# Side-chain choices in a nanobody against a bacterial TNase-like protein

A largely helical patch on this bacterial TNase-like domain-containing protein mixes nonpolar leucine, proline, valine and isoleucine with charged arginine and glutamate. A binder must shield the nonpolar surface from water without leaving buried charges unpaired. All structures and outcomes here are computed by a structure prediction model, so real binding may differ.

Target sequence: MKHVIAFVLLLAVSASAHADFDGRVVKVADGDTVTVLHNREQVRVRLGSIDAPEKRQAFGTRSQQHLSALVFGRTVRVVEDGKDRYGRTIGVLHVQGVNVNREMVRAGMAWAYTDYLNDRLMPVLEIQARVSGTGLWADPHPVAPWQFRRNEAAARRAKKAQN

Starting nanobody (VHH) sequence: EVQLLESGGGEVQPGGSLRLSCAASGFTFSSSWMHWYRQAPGKQREWVSTILEDGATYYAESVKGRFTISRDNAKNTLYLQMSSLRAEDTAVYYCARIDEKNYRELVWGQGTLVTVKP

The predicted pose of the binder on its target:
């Protein structure tokens, strides 16, 4: 009976553990995108469950700098959660036991991304940052990154229509 | 509309216990995430604890091991059992609910005052 239970548990752990890898962060593109060097390969990693201000958006540079301070030049554990349509690894970064994705939201440097929410603590962390006025929440009317992207696309289309 | 009414606050000695209650109405309580927040004099409101619709619980580090959040879906009531109270726990305690249709907005109760005597 215990041997059967142990066998089932090992299979479940094995399936989950095969997605993890370690690597050194060699680039931080913005507040939710890094490049990790793993076995001489550069792997682009999108931090799952969060959406950071765009680099050209208000607070975008602060968000990127905060992520860089957490991870740049350090070895991180990447817990892989699939790939996006552009081939980026979707993942959770850990450094010295700290969940980096959660720390970005707790510090008010990124929004919780609700469309595919894998980490159910993320909305609680965002709300706490919002209530405390922490990071980007010091602005009483911040623009979400997805809305900023939509606004930029509409503006680009309007300019092309004029010319 | 949505109403949240906290009760159970009062004065206690250090090391004492209190149980807070929050009566809820105007929404489907059993499917909602429920929260406790607190605000000490001169400080910003801070998160204390959360309970999800499935009973999963989360606690701020400062209260972990001393406070217990619970819910009674039959009575539409949220609870906070506070133990080993300290002076720094003195605050107005608020019940809160996340608006299901506007995920990022909280609806607050009026609050109940907890005073831990020095």

Numbering runs sequentially along each chain, not by an antibody scheme. At the start, the binder's CDR2 loop pairs E53 and D54 with target R120, while CDR3 reaches target P123, I127 and R130. Framework residues W47 and W108 cover target V124 and V131, respectively. Each variant is made from the incumbent, the best design so far, and compared with it.

1. With T50->I + R104->K, the binder is predicted to hold the target less avidly. In the incumbent, T50 rests on target V124, while R104 lies against target W111, R130 and W146 and hydrogen-bonds to R130 through its backbone. Lysine keeps the charge but lacks arginine's flat guanidinium group. The variant cannot be placed reliably, so neither substitution can be singled out.

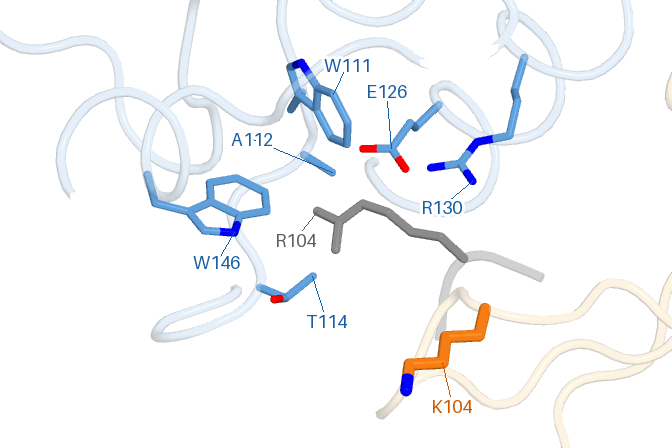
R104->K is overlaid on the incumbent's pose near target W111, R130 and W146, with the old side chain gray, the new one orange and target residues blue. In every panel, a dashed line is a polar contact in that particular model; some don't hold up in repeat predictions, and the text doesn't count them.

2. Y58->T + R104->P renders the binder less potent in the prediction, with no dependable docking geometry. Threonine may be too short to replace the ring of binder Y58 against target L121. Proline restricts the CDR3 backbone and removes the long side chain that reaches target R130.

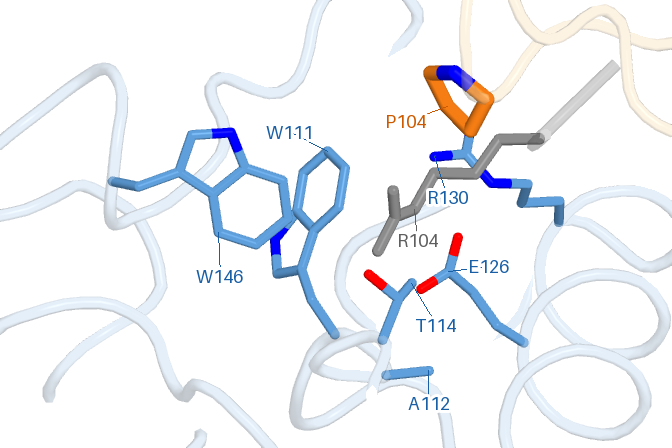
R104->P is shown near target W111, R130 and W146.

3. The computed outcome of E53->L + R104->Q is a loss of binding. Leucine cannot reproduce the salt bridge from binder E53 to target R120, and glutamine offers less surface than arginine to target W111 and W146. Either could matter, but the new contacts are uncertain. The starting design remains the incumbent.

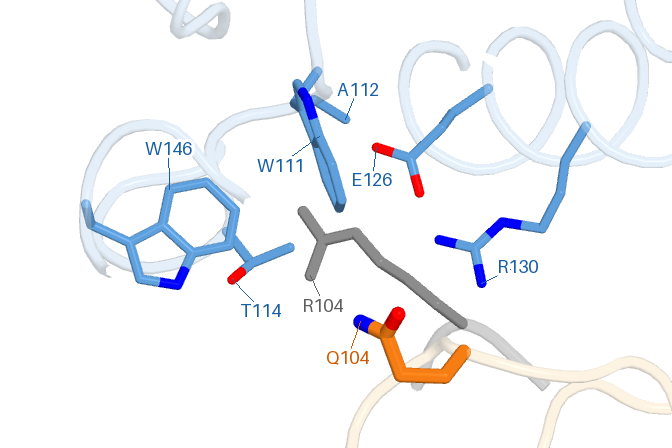
R104->Q is overlaid on the incumbent's pose beside target W111, R130 and W146.

4. By the model's reckoning, the Y58->F + R104->W variant is a stronger binder than the incumbent. F58 meets target R120 as well as L121, and binder W47 also gains L121. Yet W104 only grazes target R130 and gives up arginine's other contacts, so the contacts explain the gain poorly. Both substitutions are carried forward.

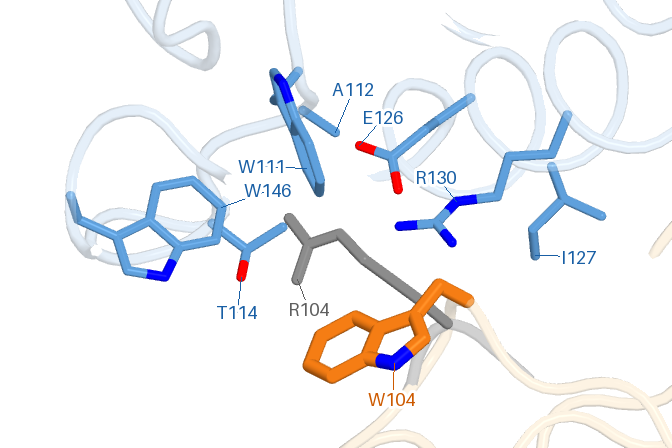
R104->W is shown among target W111, E126, I127 and R130.

5. The binder receives F58->Y + W104->Q + E105->D, and predicted binding declines steeply. No trustworthy complex emerges. Binder E105 has no stable partner in the incumbent, and tyrosine keeps a ring at position 58, so suspicion falls tentatively on losing the indole near target R130.

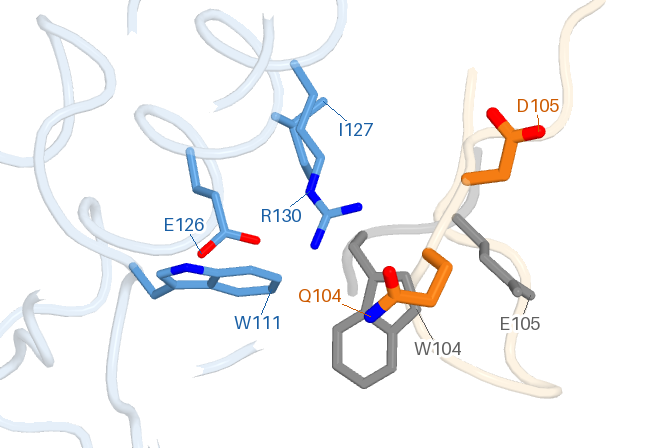
W104->Q + E105->D is overlaid on the incumbent's pose near target E126, I127 and R130.

6. From what the model says, L52->D + Y103->H likely diminishes binding greatly. In the incumbent, L52 lies along target R120, and Y103 covers target P123 and E126. Aspartate might pair with arginine, but it removes nonpolar surface and crowds another acid beside binder E53 and D54. Histidine offers a smaller, more polar ring. Without a reliable pose, both explanations are conjecture.

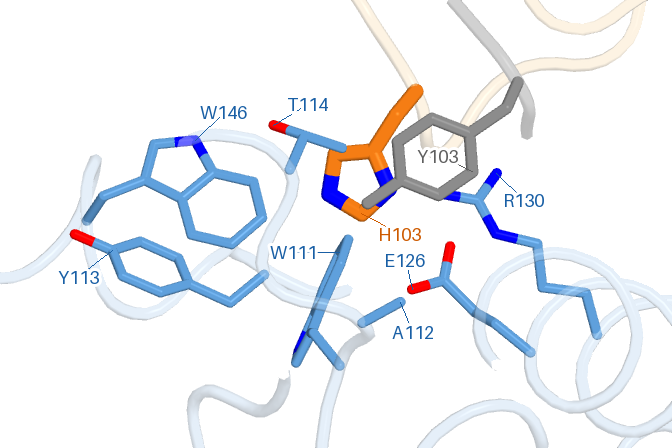
Y103->H is shown near target T114, E126 and R130.

7. With H35->L + D54->E + Y103->F, the binder is expected to bind far less avidly. Beforehand, binder H35 brushes target V124 and D54 pairs with target R120. Glutamate adds only a methylene, and phenylalanine removes only a hydroxyl near target E126, yet the model cannot settle the variant on the target. Conservative substitutions may be costly here, although L35 could equally be responsible.

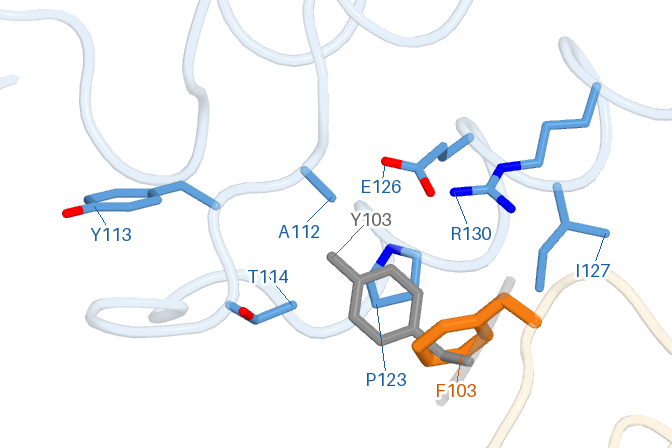
Y103->F is shown beside target P123, E126 and I127.

8. F58->Y + I98->A + K101->S renders the binder far more potent in the model. Y58 keeps target R120 and L121, A98 gives up isoleucine's contact with target I127, and position 101 has no lasting partner either way. Binder Y37 gains target V131, while W47 loses target L121 and a backbone hydrogen bond with Q128. A smaller residue at 98 may let the surfaces settle differently, though no substitution is isolated. This variant becomes the incumbent.

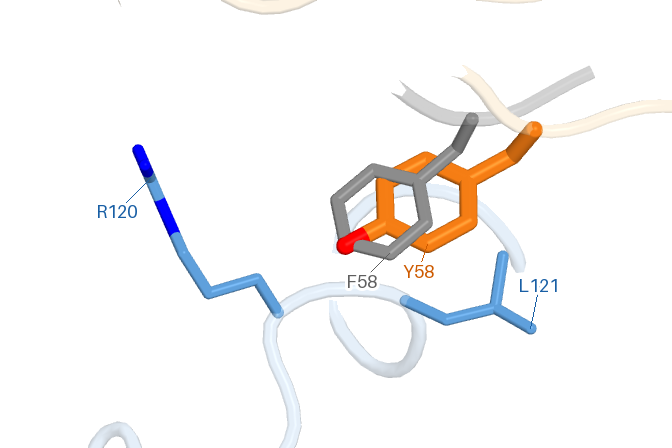
F58->Y is shown beside target R120 and L121.

9. The predicted outcome of W104->R + E105->S is a loss of binding. Binder W104 now rests on target R130. Arginine keeps that contact and adds a salt bridge to target E126 and a hydrogen bond to the backbone of target A112, but brings positive charge close to R130. Repulsion and desolvation may outweigh the new bonds. Position 105 stays unengaged.

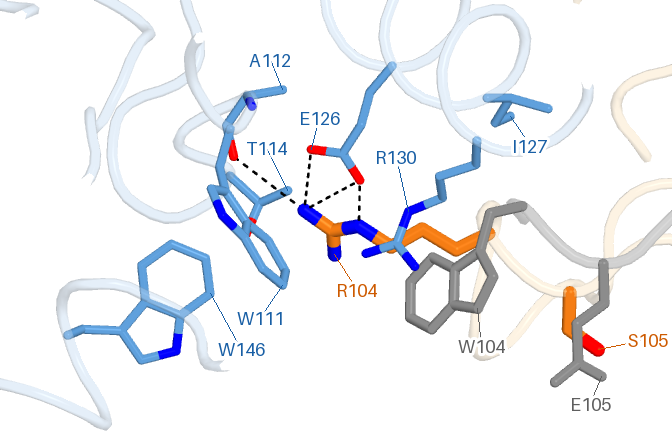
W104->R + E105->S is shown near target A112, E126 and R130.

10. By the model's reckoning, the Y58->D + Y103->K variant is a much weaker binder than the incumbent. Y58 covers target R120 and L121, while Y103 meets target T114, P123 and I127 and hydrogen-bonds to E126. Each new charge complements a nearby target residue, yet no credible pose results, suggesting that charge matching cannot replace the two rings.

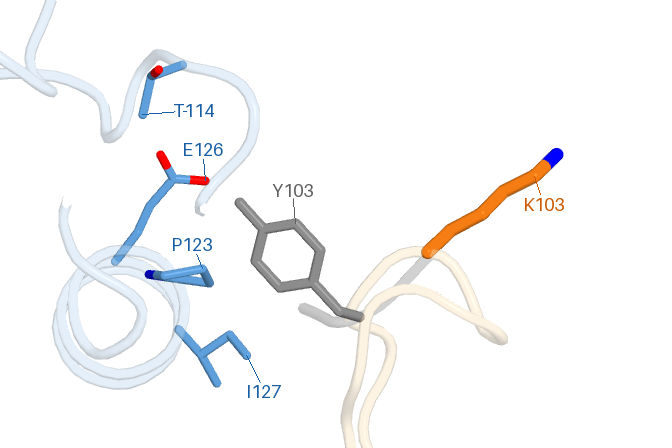
Y103->K is shown among target T114, P123, E126 and I127.

11. The substitutions S101->K + W104->L are made, and computed binding declines. Position 101 remains free of steady contacts. L104 touches target I127 as well as R130, while binder Q44 and W47 gain target S132 and L121. These additions do not explain the decline; perhaps a flat indole suits the target's arginine better than a branched chain does.

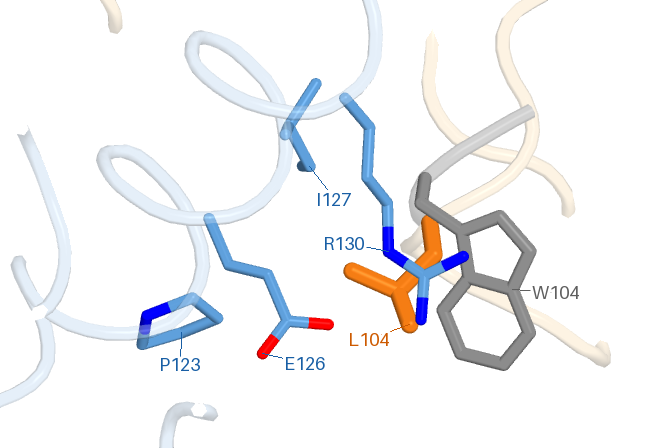
W104->L is shown near target E126, I127 and R130.

12. From what the model says, A98->S + S101->K likely enhances binding. S98 just reaches target I127, where alanine has no steady contact, and K101 finds no partner, so the contacts reveal little. Because the previous variant also carries K101, its decline more plausibly reflects L104. S98 and K101 pass into the new incumbent.

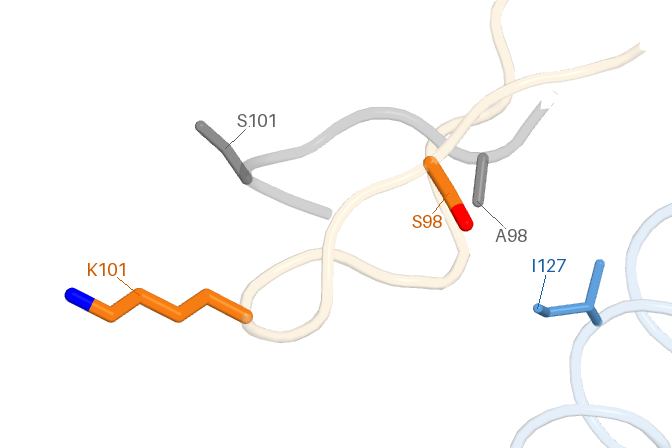
A98->S + S101->K is shown with target I127.

13. With E53->K + Y103->Q, the modelled binder holds the target far less avidly. Charge reversal at 53 removes a salt bridge to target R120. Q103 keeps neither tyrosine's packing against target P123, E126 and I127 nor its hydrogen bond to E126. Binder W33 and W104 also lose target I127 and R130, suggesting wider disruption.

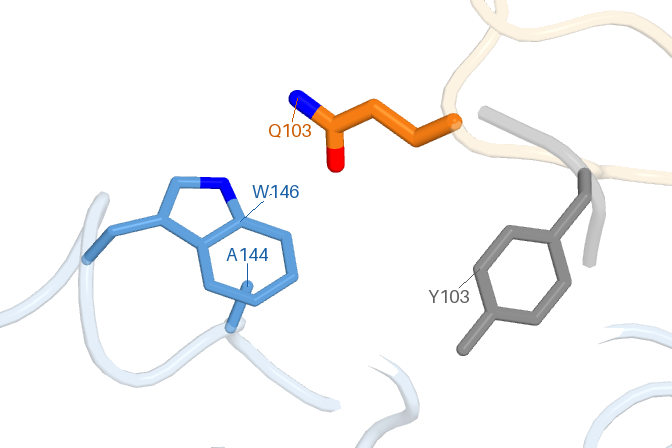
Y103->Q is shown near target A144 and W146, with the incumbent overlaid on the variant's pose.

14. Y58->H + Y103->N renders the binder much less potent by prediction. H58 retains target L121 but not R120, and N103 loses the tyrosine's contacts altogether. Binder W104 shifts from target R130 to P123, and W33 from target I127 to R120 and V124. Together with the previous variant, this suggests that Y103 holds the interface in register.

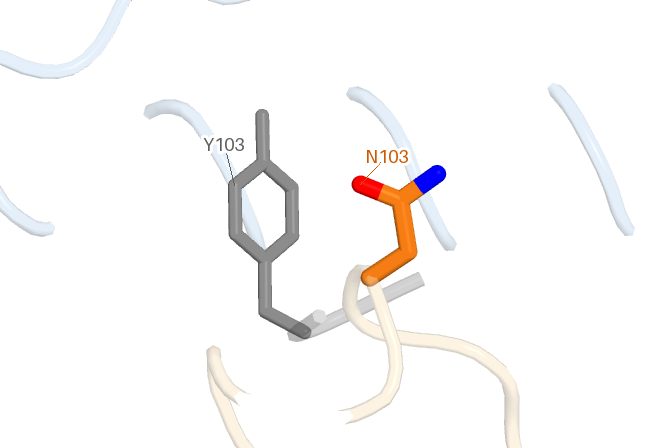
Y103->N is shown with the incumbent overlaid on the variant's pose and no target residue near enough to draw.

15. The expected outcome of N102->T + W104->Q + E105->T is a loss of binding. Positions 102 and 105 lack stable contacts before and after, and Q104 still meets target R130. Binder Y103 gains target T114 as W33 loses target I127. A small amide may simply cover R130 less well than an indole.

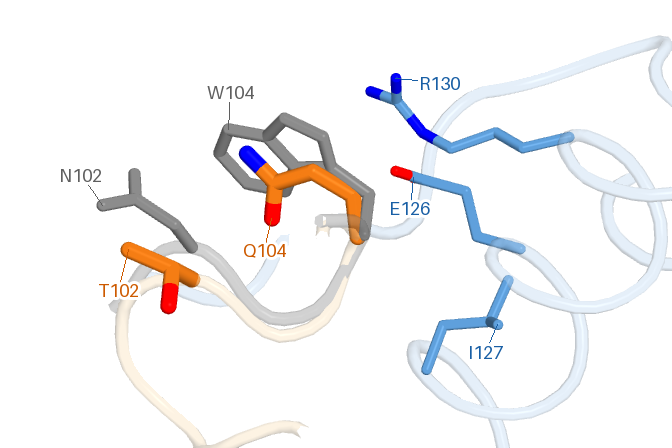
N102->T + W104->Q is shown near target E126, I127 and R130.

16. By the model's reckoning, the Y58->I + W104->E variant is far weaker than the incumbent. I58 preserves the contacts with target R120 and L121. E104 still touches target R130 but sits near the like-charged E126, a plausible source of repulsion. Among other shifts, binder E53 loses its salt bridge to target R120 and W33 loses target I127.

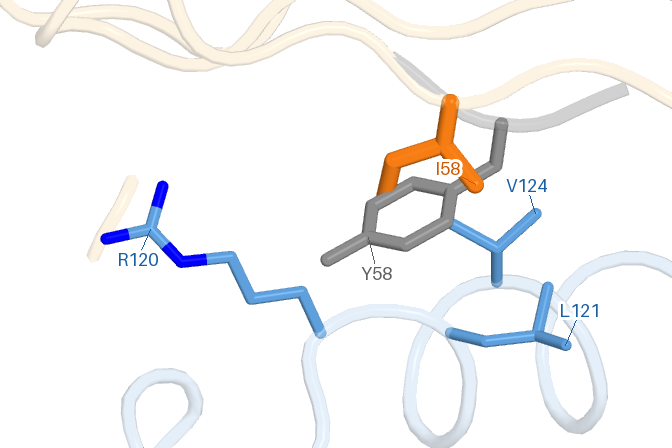
Y58->I is shown beside target R120, L121 and V124.

17. The binder receives S98->L + W104->Q, and predicted binding falls sharply. The variant has no convincing placement. Glutamine again replaces the indole on target R130, but variant 15 carries it with a smaller loss. Leucine may therefore add a penalty by crowding target I127, which serine only skims.

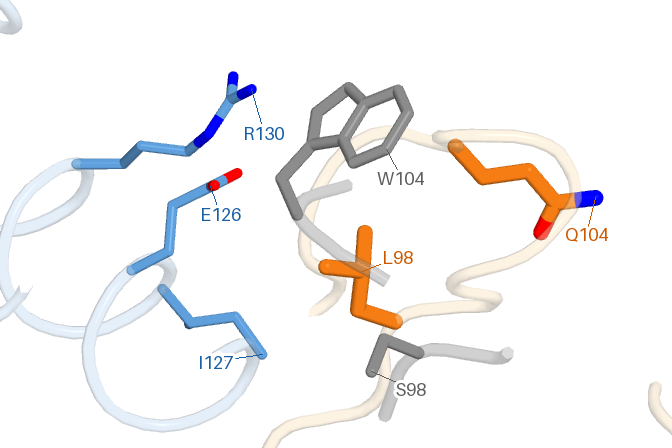
S98->L + W104->Q is overlaid on the incumbent's pose near target E126, I127 and R130.

18. From what the model says, E53->Y + Y58->H + S98->T likely diminishes binding severely. Y53 forfeits the salt bridge to target R120, and H58 also releases R120 while keeping L121. T98 brushes target I127 much as serine does, though binder W33 loses that residue. The weakened hold on R120 is a likely cause.

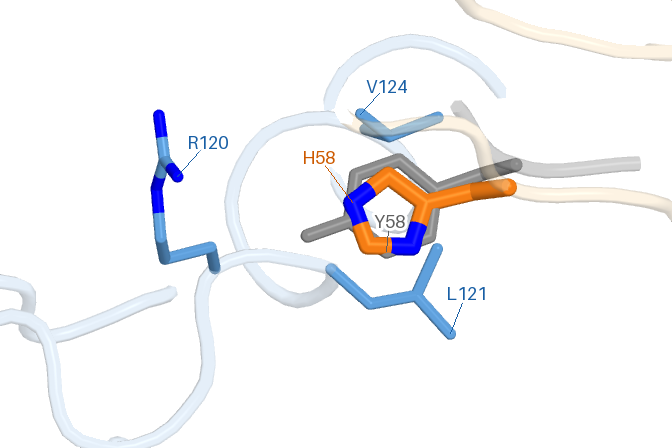
Y58->H is shown beside target R120, L121 and V124.

The best design overall is variant 12, which has a confidently modelled interface and is predicted to bind far better than the start. Its net substitutions are I98->S + R104->W.

Final sequence: EVQLLESGGGEVQPGGSLRLSCAASGFTFSSSWMHWYRQAPGKQREWVSTILEDGATYYAESVKGRFTISRDNAKNTLYLQMSSLRAEDTAVYYCARSDEKNYWELVWGQGTLVTVKP

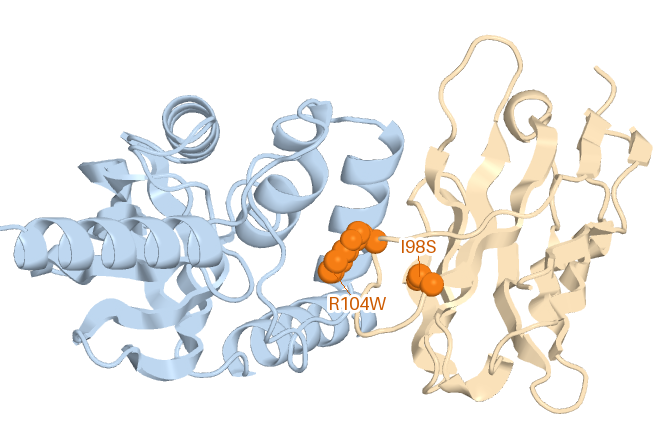
The final complex shows the target in pale blue and the binder in pale orange, with binder S98 and W104 as orange spheres.

The predictions favor a binder that surrounds target R120 with acids at 53, 54 and 100, supported by L52 and an aromatic ring at 58 that also covers target L121. Binder W33, Y37, W47, T50, L106 and W108 shield the target's nonpolar strip of P123, V124, I127 and V131. In CDR3, the model prefers tyrosine at 103 to combine packing with a hydrogen bond to target E126, tryptophan at 104 against target R130, and a small residue at 98. It disfavors removing the acid at 53, replacing Y103, adding bulk at 98, or putting either charge at 104, where target E126 and R130 both lie close. Since every variant combines substitutions, these preferences for single positions remain inferences.